# Fitting a minibinder to a CP4-like integrase

The binder covers a surface of the Halomonas sp. BC04 CP4-like integrase that runs from a flexible-looking loop, across a short hydrophobic helix, to strands rich in arginine and lysine. All structures and outcomes here come from computation, and none has been measured.

Target: MPPPKKGGMNGGTTTCFPFGALMSHRQTNKLTATAVRNAKSRVRTFRLADGGGLYLEVTPSGGKYWRLKYRFHGKEKRLAIGVYGSKDGDVSLAQARDERDKANKLLAQGSDPSTVK

Starting binder, 93 residues: SEEEEDKEILKKLKEFFKELIKLGKENGLSAKEYFRRNPKYYEEYGEAMIDFMLEIFEILQESEKVGESDEIVINRIFAARDDYLDDLKKENQ

Predicted starting complex, target first:
């Protein structure tokens, strides 16, 4: 549930911060194959979120790595899924989503995905 | 379409921060200082949400400087949104 709309009445800005729209906007499968392929490295590592804990980590050297951020027994954990790419052994967007879904199913069953595969 | 929704959200975010920049200038402050010094924003949004809003502001400023596509920008904002939601869970634990 998004919080109630606020802003725009008193105290400064006349435009409203679009909190409700931002929070209700798509929660999973947010990346496209084009966005992943075209992501350019920067001076610092950054992340592009797909949803459900899945994100692409882009390093300064240009490496692109699929990772899953999740919580298990109150602890924040991160699963290394693999290197983005189209070669044998590399992980496509579709494959990364499959791995995310498998991991989240294990979490729903009470298992830590890092110890199962 | 999702692309149209992305553009609309980004437009509203940019309009909000453009107005914040103007208000800062009118008060002799940067947008960040104006936002952080105004106690009414803390009452309206709270500290965690203000931090989230300022992270979005930084993403938008960096993206304008380097000319990133709307698709990249929105997914960086989604990462910030995920961090914000996670921080809220920590406060409840």
């Amino acid at each position: 549930m998004p919080p109630p709309k606020k802003g725009g009445m008193n105290g400064g800005t006349t435009t409203c911060f679009p909190f409700g729209a931002l929070m209700s906007h798509r929660q999973t499968n947010k990346l496209t194959a084009t966005a992943v392929r075209n992501a350019k490295s920067r001076v610092r590592t950054f992340r592009l979120a797909d949803g459900g804990g899945l994100y692409l980590e882009v390093t300064p050297s240009g490496g692109k790595y699929w990772r899953l951020k999740y919580r298990f027994h109150g602890k924040e954990k991160r699963l290394a899924i693999g290197v983005y790419g189209s070669k044998d052994g590399d992980v496509s967007l579709a494959q990364a989503r499959d791995e995310r879904d498998k991991a989240n199913k294990l979490l729903a069953q009470g298992s830590d995905p890092s110890t199962v595969k | 379409s999702e692309e149209e929704e992305d553009k609309e959200i980004l437009k509203k975010l940019k309009e909000f921060f453009k107005e914040l920049i103007k208000l800062g200038k009118e008060n002799g402050l940067s947008a960040k200082e104006y936002f952080r010094r105004n106690p009414k924003y803390y009452e309206e949004y709270g500290e965690a949400m203000i931090d989230f809003m300022l992270e979005i502001f930084e993403i938008l400023q960096e993206s304008e400087k380097v000319g990133e596509s709307d698709e990249i920008v929105i997914n960086r904002i989604f990462a910030a949104r995920d961090d914000y939601l996670d921080d809220l869970k920590k406060e409840n634990q």

Each variant is made from the baseline, the best design so far, and compared with it.

## Variant 1

Q: Binder Ile9 rests against target His25, while Lys40 grazes target Gly11. What happens with phenylalanine in place of Ile9 and arginine in place of Lys40?

A: The variant scores below the baseline, and the model cannot place it confidently. The ring may crowd His25, though either change could be responsible.

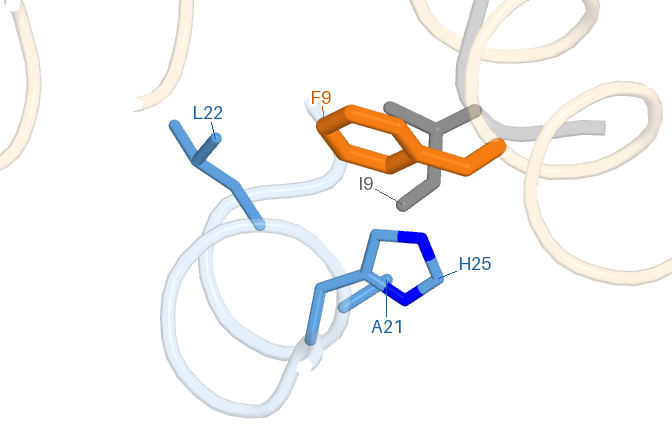
Phenylalanine in place of Ile9 near target Ala21, Leu22 and His25, with the old side chain gray, the new one orange and target residues blue. Throughout, dashed lines are the polar contacts of just the one model drawn; the text goes by what most predictions agree on, which may be fewer bonds.

## Variant 2

Q: Binder Phe52 lies on target Leu22 and Met23, and Arg76 on target Arg42 and Phe46. How does valine in place of Phe52 fare with aspartate in place of Arg76?

A: Predicted binding is weaker, with no reliable pose. Aspartate removes a like-charge pairing with Arg42, but may be too short to cover Phe46.

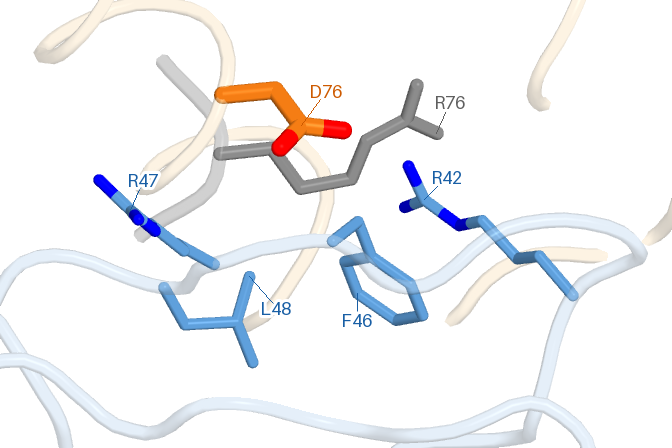
Aspartate in place of Arg76, with target Arg42, Phe46, Arg47 and Leu48.

## Variant 3

Q: Binder Asp6 hydrogen-bonds to target His25 and forms a salt bridge with Arg26. What does glycine in place of Asp6 do?

A: The modelled interaction gets weaker and the placement becomes uncertain. Glycine can make neither side-chain bond, and its flexibility may also loosen the binder's first helix.

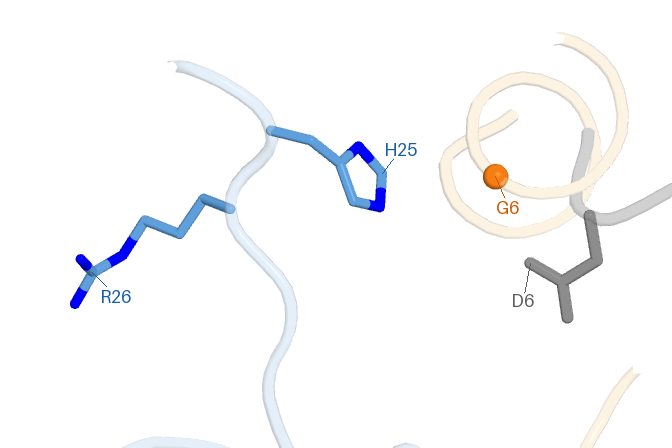
Glycine in place of Asp6, beside target His25 and Arg26.

## Variant 4

Q: Binder Phe78 touches target His25, Arg26 and Lys30, while Asp83 pairs with target Arg47 and Lys69. What about glutamate in place of Phe78 and isoleucine in place of Asp83?

A: By the model, this variant is less likely to bind, and no dependable pose emerges. Losing the ring's broad surface, the acid's salt bridges, or both could explain it.

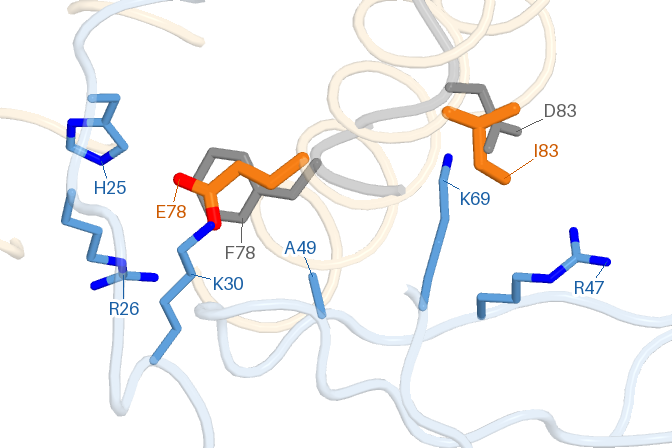
Glutamate in place of Phe78 and isoleucine in place of Asp83, with target His25, Arg26, Lys30, Arg47 and Lys69.

## Variant 5

Q: Binder Phe16 covers target Thr13 and Phe17. Binder Glu71 hydrogen-bonds to target Thr32 and touches Ala35. What follows from leucine in place of Phe16 and arginine in place of Glu71?

A: The pair scores below the baseline, without a trustworthy pose. Leucine offers less surface, and arginine cannot accept hydrogen bonds as glutamate does, so either may contribute.

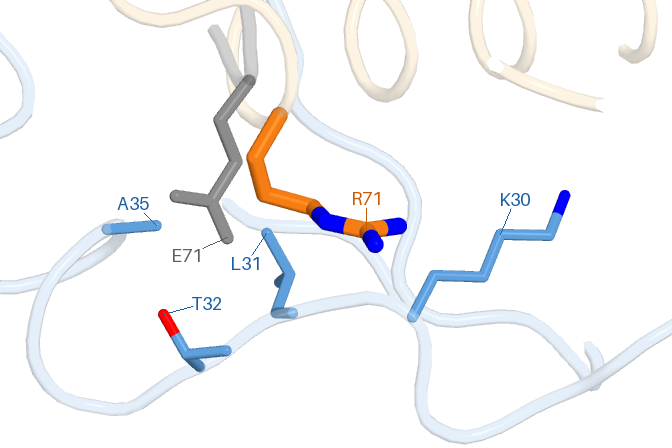
Arginine in place of Glu71, near target Thr32 and Ala35.

## Variant 6

Q: Binder Glu62 forms a salt bridge with target Arg42, and Lys90 brushes target Arg71 and Glu76. How do alanine in place of Glu62 and arginine in place of Lys90 compare?

A: Predicted binding weakens, leaving the pose unresolved. Removing Arg42's acidic partner is a plausible cause, but that change is not tested alone.

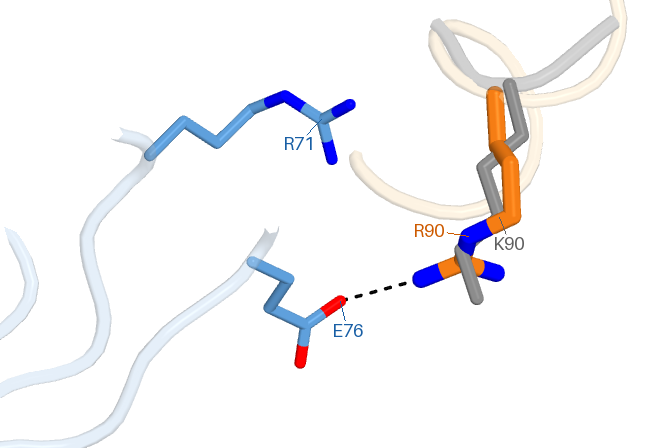
Arginine in place of Lys90, with target Arg71 and Glu76.

## Variant 7

Q: Binder Glu71 bonds to target Thr32, while Arg81 hydrogen-bonds to the backbone of target Leu22, His25 and Arg26. What about aspartate in place of Glu71 and lysine in place of Arg81?

A: The modelled interaction gets weaker, and no pose is convincing. Both charges are preserved, so geometry probably matters: aspartate has less reach, and lysine lacks arginine's wide array of hydrogen-bond donors.

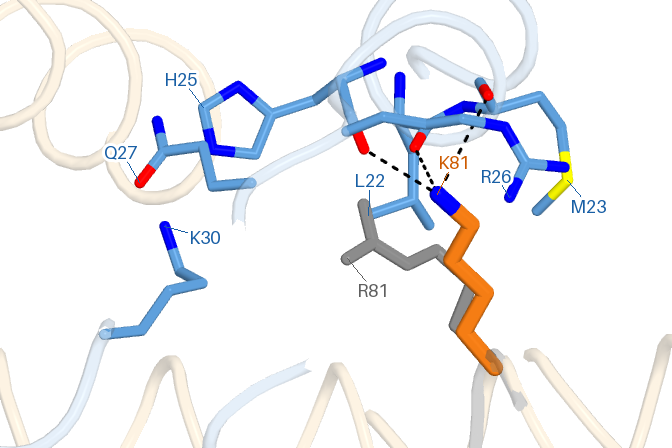
Lysine in place of Arg81, among target Leu22, Met23, His25 and Arg26.

## Variant 8

Q: Binder Ile9 contacts target His25, and Glu71 contacts target Thr32 and Ala35. What is the effect of tyrosine in place of Ile9 with tryptophan in place of Glu71?

A: The model finds binding less likely and cannot settle on a placement. Either ring may be too bulky, and tryptophan also gives up the acid that bonds to Thr32.

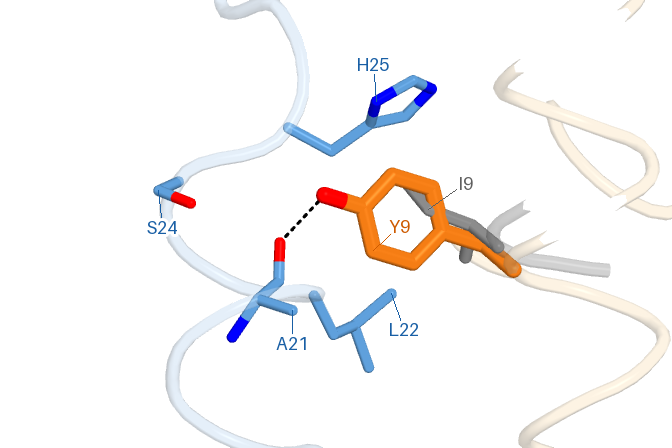
Tyrosine in place of Ile9, near target Ala21, Leu22 and His25.

## Variant 9

Q: Binder Met53 touches target Phe17, and Ile72 sits against target Ala35, Ala39 and Leu48. What comes of isoleucine in place of Met53 and aspartate in place of Ile72?

A: This scores below the baseline, with its position in doubt. Burying a charge among nonpolar side chains is probably costly, although the change at 53 may contribute.

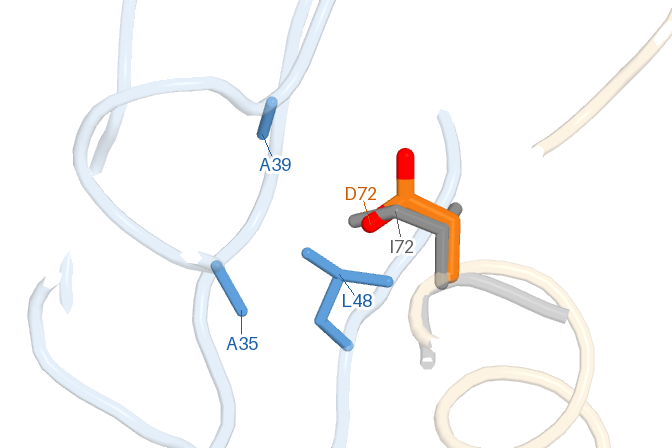
Aspartate in place of Ile72, facing target Ala35, Ala39 and Leu48.

## Variant 10

Q: Binder Phe52 lies on target Leu22 and Met23. What does valine in place of Phe52 do alone?

A: Predicted binding is about unchanged, and the baseline stays. Valine makes no lasting target contact, but binder Met49 shifts from target Phe17 to Met23, and binder Tyr45 reaches Phe17, perhaps compensating. This points to Asp76, alone or in combination, as the trouble in variant 2.

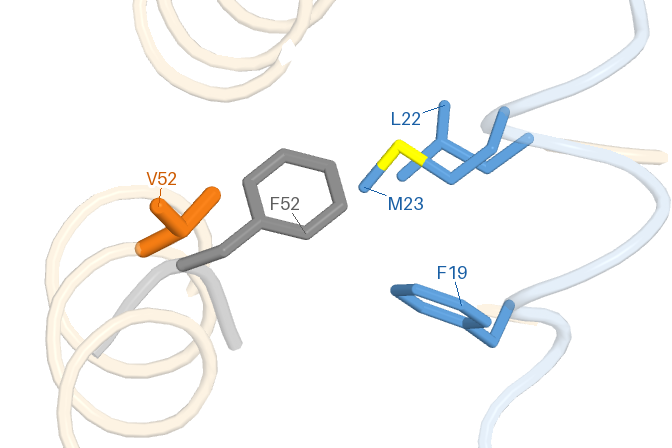
Valine in place of Phe52, with target Phe19, Leu22 and Met23.

## Variant 11

Q: Binder Leu23 rests on target Gly12 and Thr13. What happens with glycine in place of Leu23?

A: It scores about level with the baseline and is not kept. That contact disappears, and binder Phe16 and Glu19 lose some hold on target Thr13 and Thr14. New contacts may offset this: Phe16 meets target Cys16, and binder Glu2 forms a salt bridge with target Arg26.

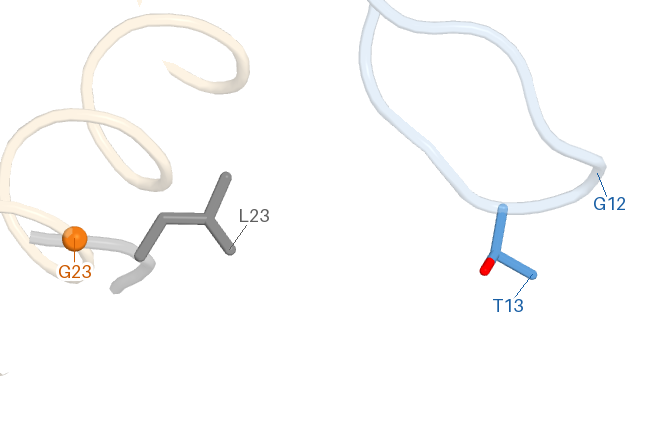
Glycine in place of Leu23, beside target Gly12 and Thr13.

## Variant 12

Q: Neither binder Leu88 nor Lys89 touches the target consistently. How does methionine in place of Leu88 fare with glutamate in place of Lys89?

A: The modelled interaction gets stronger, making this the new baseline. Met88 stays off the target, while Glu89 forms a salt bridge with target Arg71. Binder Glu2 and Asp6 now pair with target Lys30, as Asp6 leaves Arg26 and binder Ile9 leaves His25. The new charge pairs may help, but neither change is isolated.

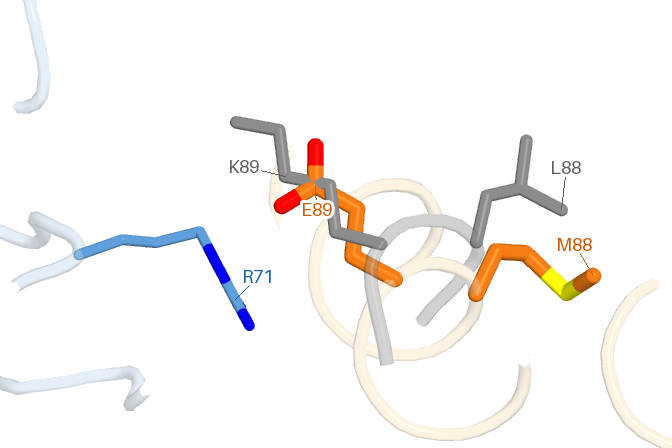
Glutamate in place of Lys89 and methionine in place of Leu88, with target Arg71.

## Variant 13

Q: Binder Asn75 touches target Leu31 and Leu48, and its backbone hydrogen-bonds to that of target Ala49. What about alanine in place of Asn75?

A: Predicted binding is stronger, and Ala75 joins the baseline. Alanine keeps the Leu48 contact and the backbone bond, though it misses Leu31 and binder Glu2 loses its bridge to target Lys30. A small, helix-favoring residue probably suits this nonpolar spot better than a polar amide.

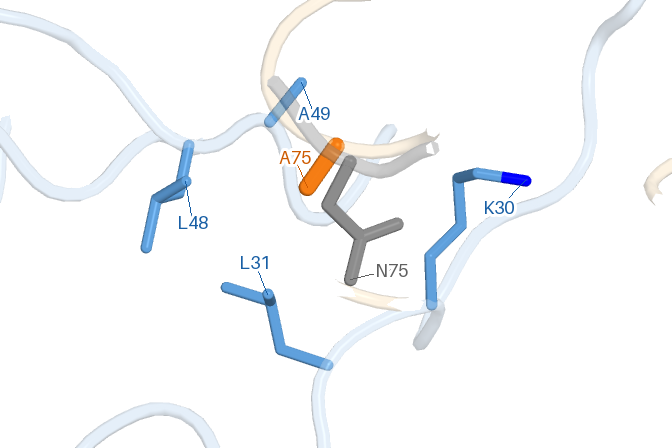
Alanine in place of Asn75, with target Leu31, Leu48 and Ala49.

## Variant 14

Q: Binder Phe52 covers target Leu22 and Met23, and Glu68 pairs with target Arg42. What follows from lysine in place of Phe52 and methionine in place of Glu68?

A: The variant scores below the baseline. Lys52 finds no stable partner, Met68 touches Arg42 without a salt bridge, and binder Asp83 loses its bridge to target Arg78. Since valine also loses position 52's contacts at no apparent cost, lysine's charge or the missing acid is the likelier cause.

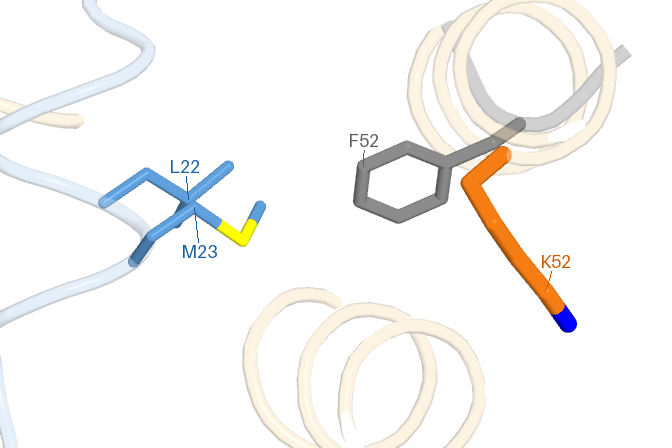
Lysine in place of Phe52, near target Leu22 and Met23.

## Variant 15

Q: In the current baseline, binder Ile9 touches target Ala21. What does leucine in place of Ile9 do?

A: The modelled interaction holds roughly steady, so isoleucine stays. Leucine reaches target Pro18, Ala21 and Leu22, while binder Asp86 loses packing against target Lys69 and Glu76. Either aliphatic shape seems to fit.

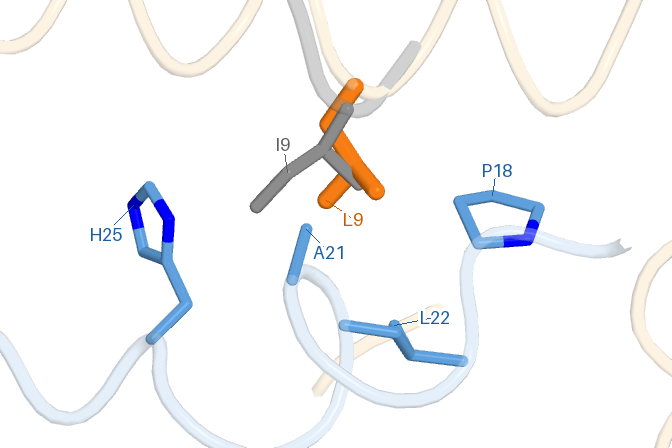
Leucine in place of Ile9, with target Pro18, Ala21 and Leu22.

## Variant 16

Q: Binder Ile9 touches target Ala21, and Phe16 now lies on target Cys16 and Phe17. What about tyrosine in place of Ile9 with isoleucine in place of Phe16?

A: By the model, this variant is less likely to bind. Tyr9 keeps the Ala21 contact and Ile16 adds target Pro18, but the pose shifts. The two chains' Phe17 residues separate, and binder Glu19 loses packing on target Thr13. Either change may disturb the seating of the first helix.

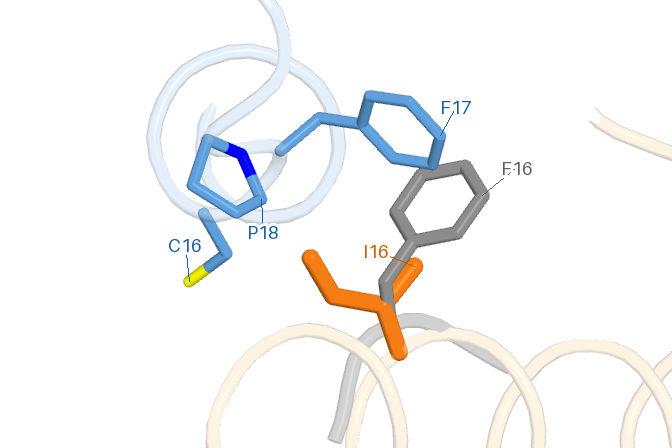
Isoleucine in place of Phe16 near target Cys16, Phe17 and Pro18, with the old binder overlaid on the new pose.

## Variant 17

Q: Binder Val66 skims target Arg42, and Glu89 rests against target Arg71. What comes of glutamate in place of Val66 and lysine in place of Glu89?

A: This scores above the baseline and replaces it. Glu66 still only skims Arg42, and Lys89 lies against Arg71 despite their like charges. Binder Glu2 regains its bridge to target Lys30, while binder Phe78 loses contact with that lysine. Glu66 may attract Arg42 from a distance, but the contacts do not clearly explain the gain. An acid at 89 appears unnecessary.

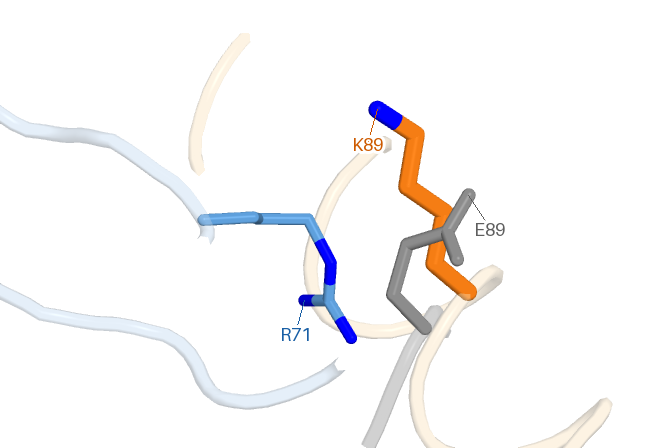
Lysine in place of Glu89, beside target Arg71.

## What the target wants

Variant 17 is the best design and scores far above the start, with a confidently predicted interface. It carries Glu66, Ala75 and Met88, with the original Lys89 restored.

Final binder: SEEEEDKEILKKLKEFFKELIKLGKENGLSAKEYFRRNPKYYEEYGEAMIDFMLEIFEILQESEKEGESDEIVIARIFAARDDYLDDMKKENQ

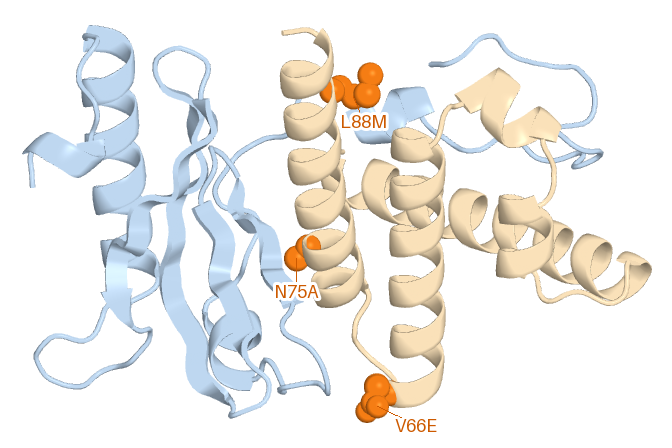
The final complex, with the target pale blue, the binder pale orange and side chains that differ from the start as orange spheres.

The predictions favor nonpolar cover for target Phe17, Pro18, Leu22 and Met23, supplied by binder Leu13, Phe16, Phe17, Met53, Phe78, Tyr84 and Leu85. Isoleucine or leucine serves at binder position 9, while Leu23 and Phe52 can each shrink with little effect. Against target Leu48, they favor hydrophobic Ile72 and small Ala75.

Around this core, they favor binder acids facing target bases: Asp6 at Arg26, Glu62 and Glu68 at Arg42, and Asp83 at Arg47 and Lys69. Binder Glu19 and Glu71 hydrogen-bond to target threonines, and Arg81 to target backbone. Charge matching is not the whole story, since binder Arg76 and Lys89 both rest against target arginines.

The predictions argue most directly against glycine at binder position 6. They also discourage rings at 9, aspartate at 72 or 76, and replacing Phe16, Glu71 or Arg81, though that evidence comes from paired changes.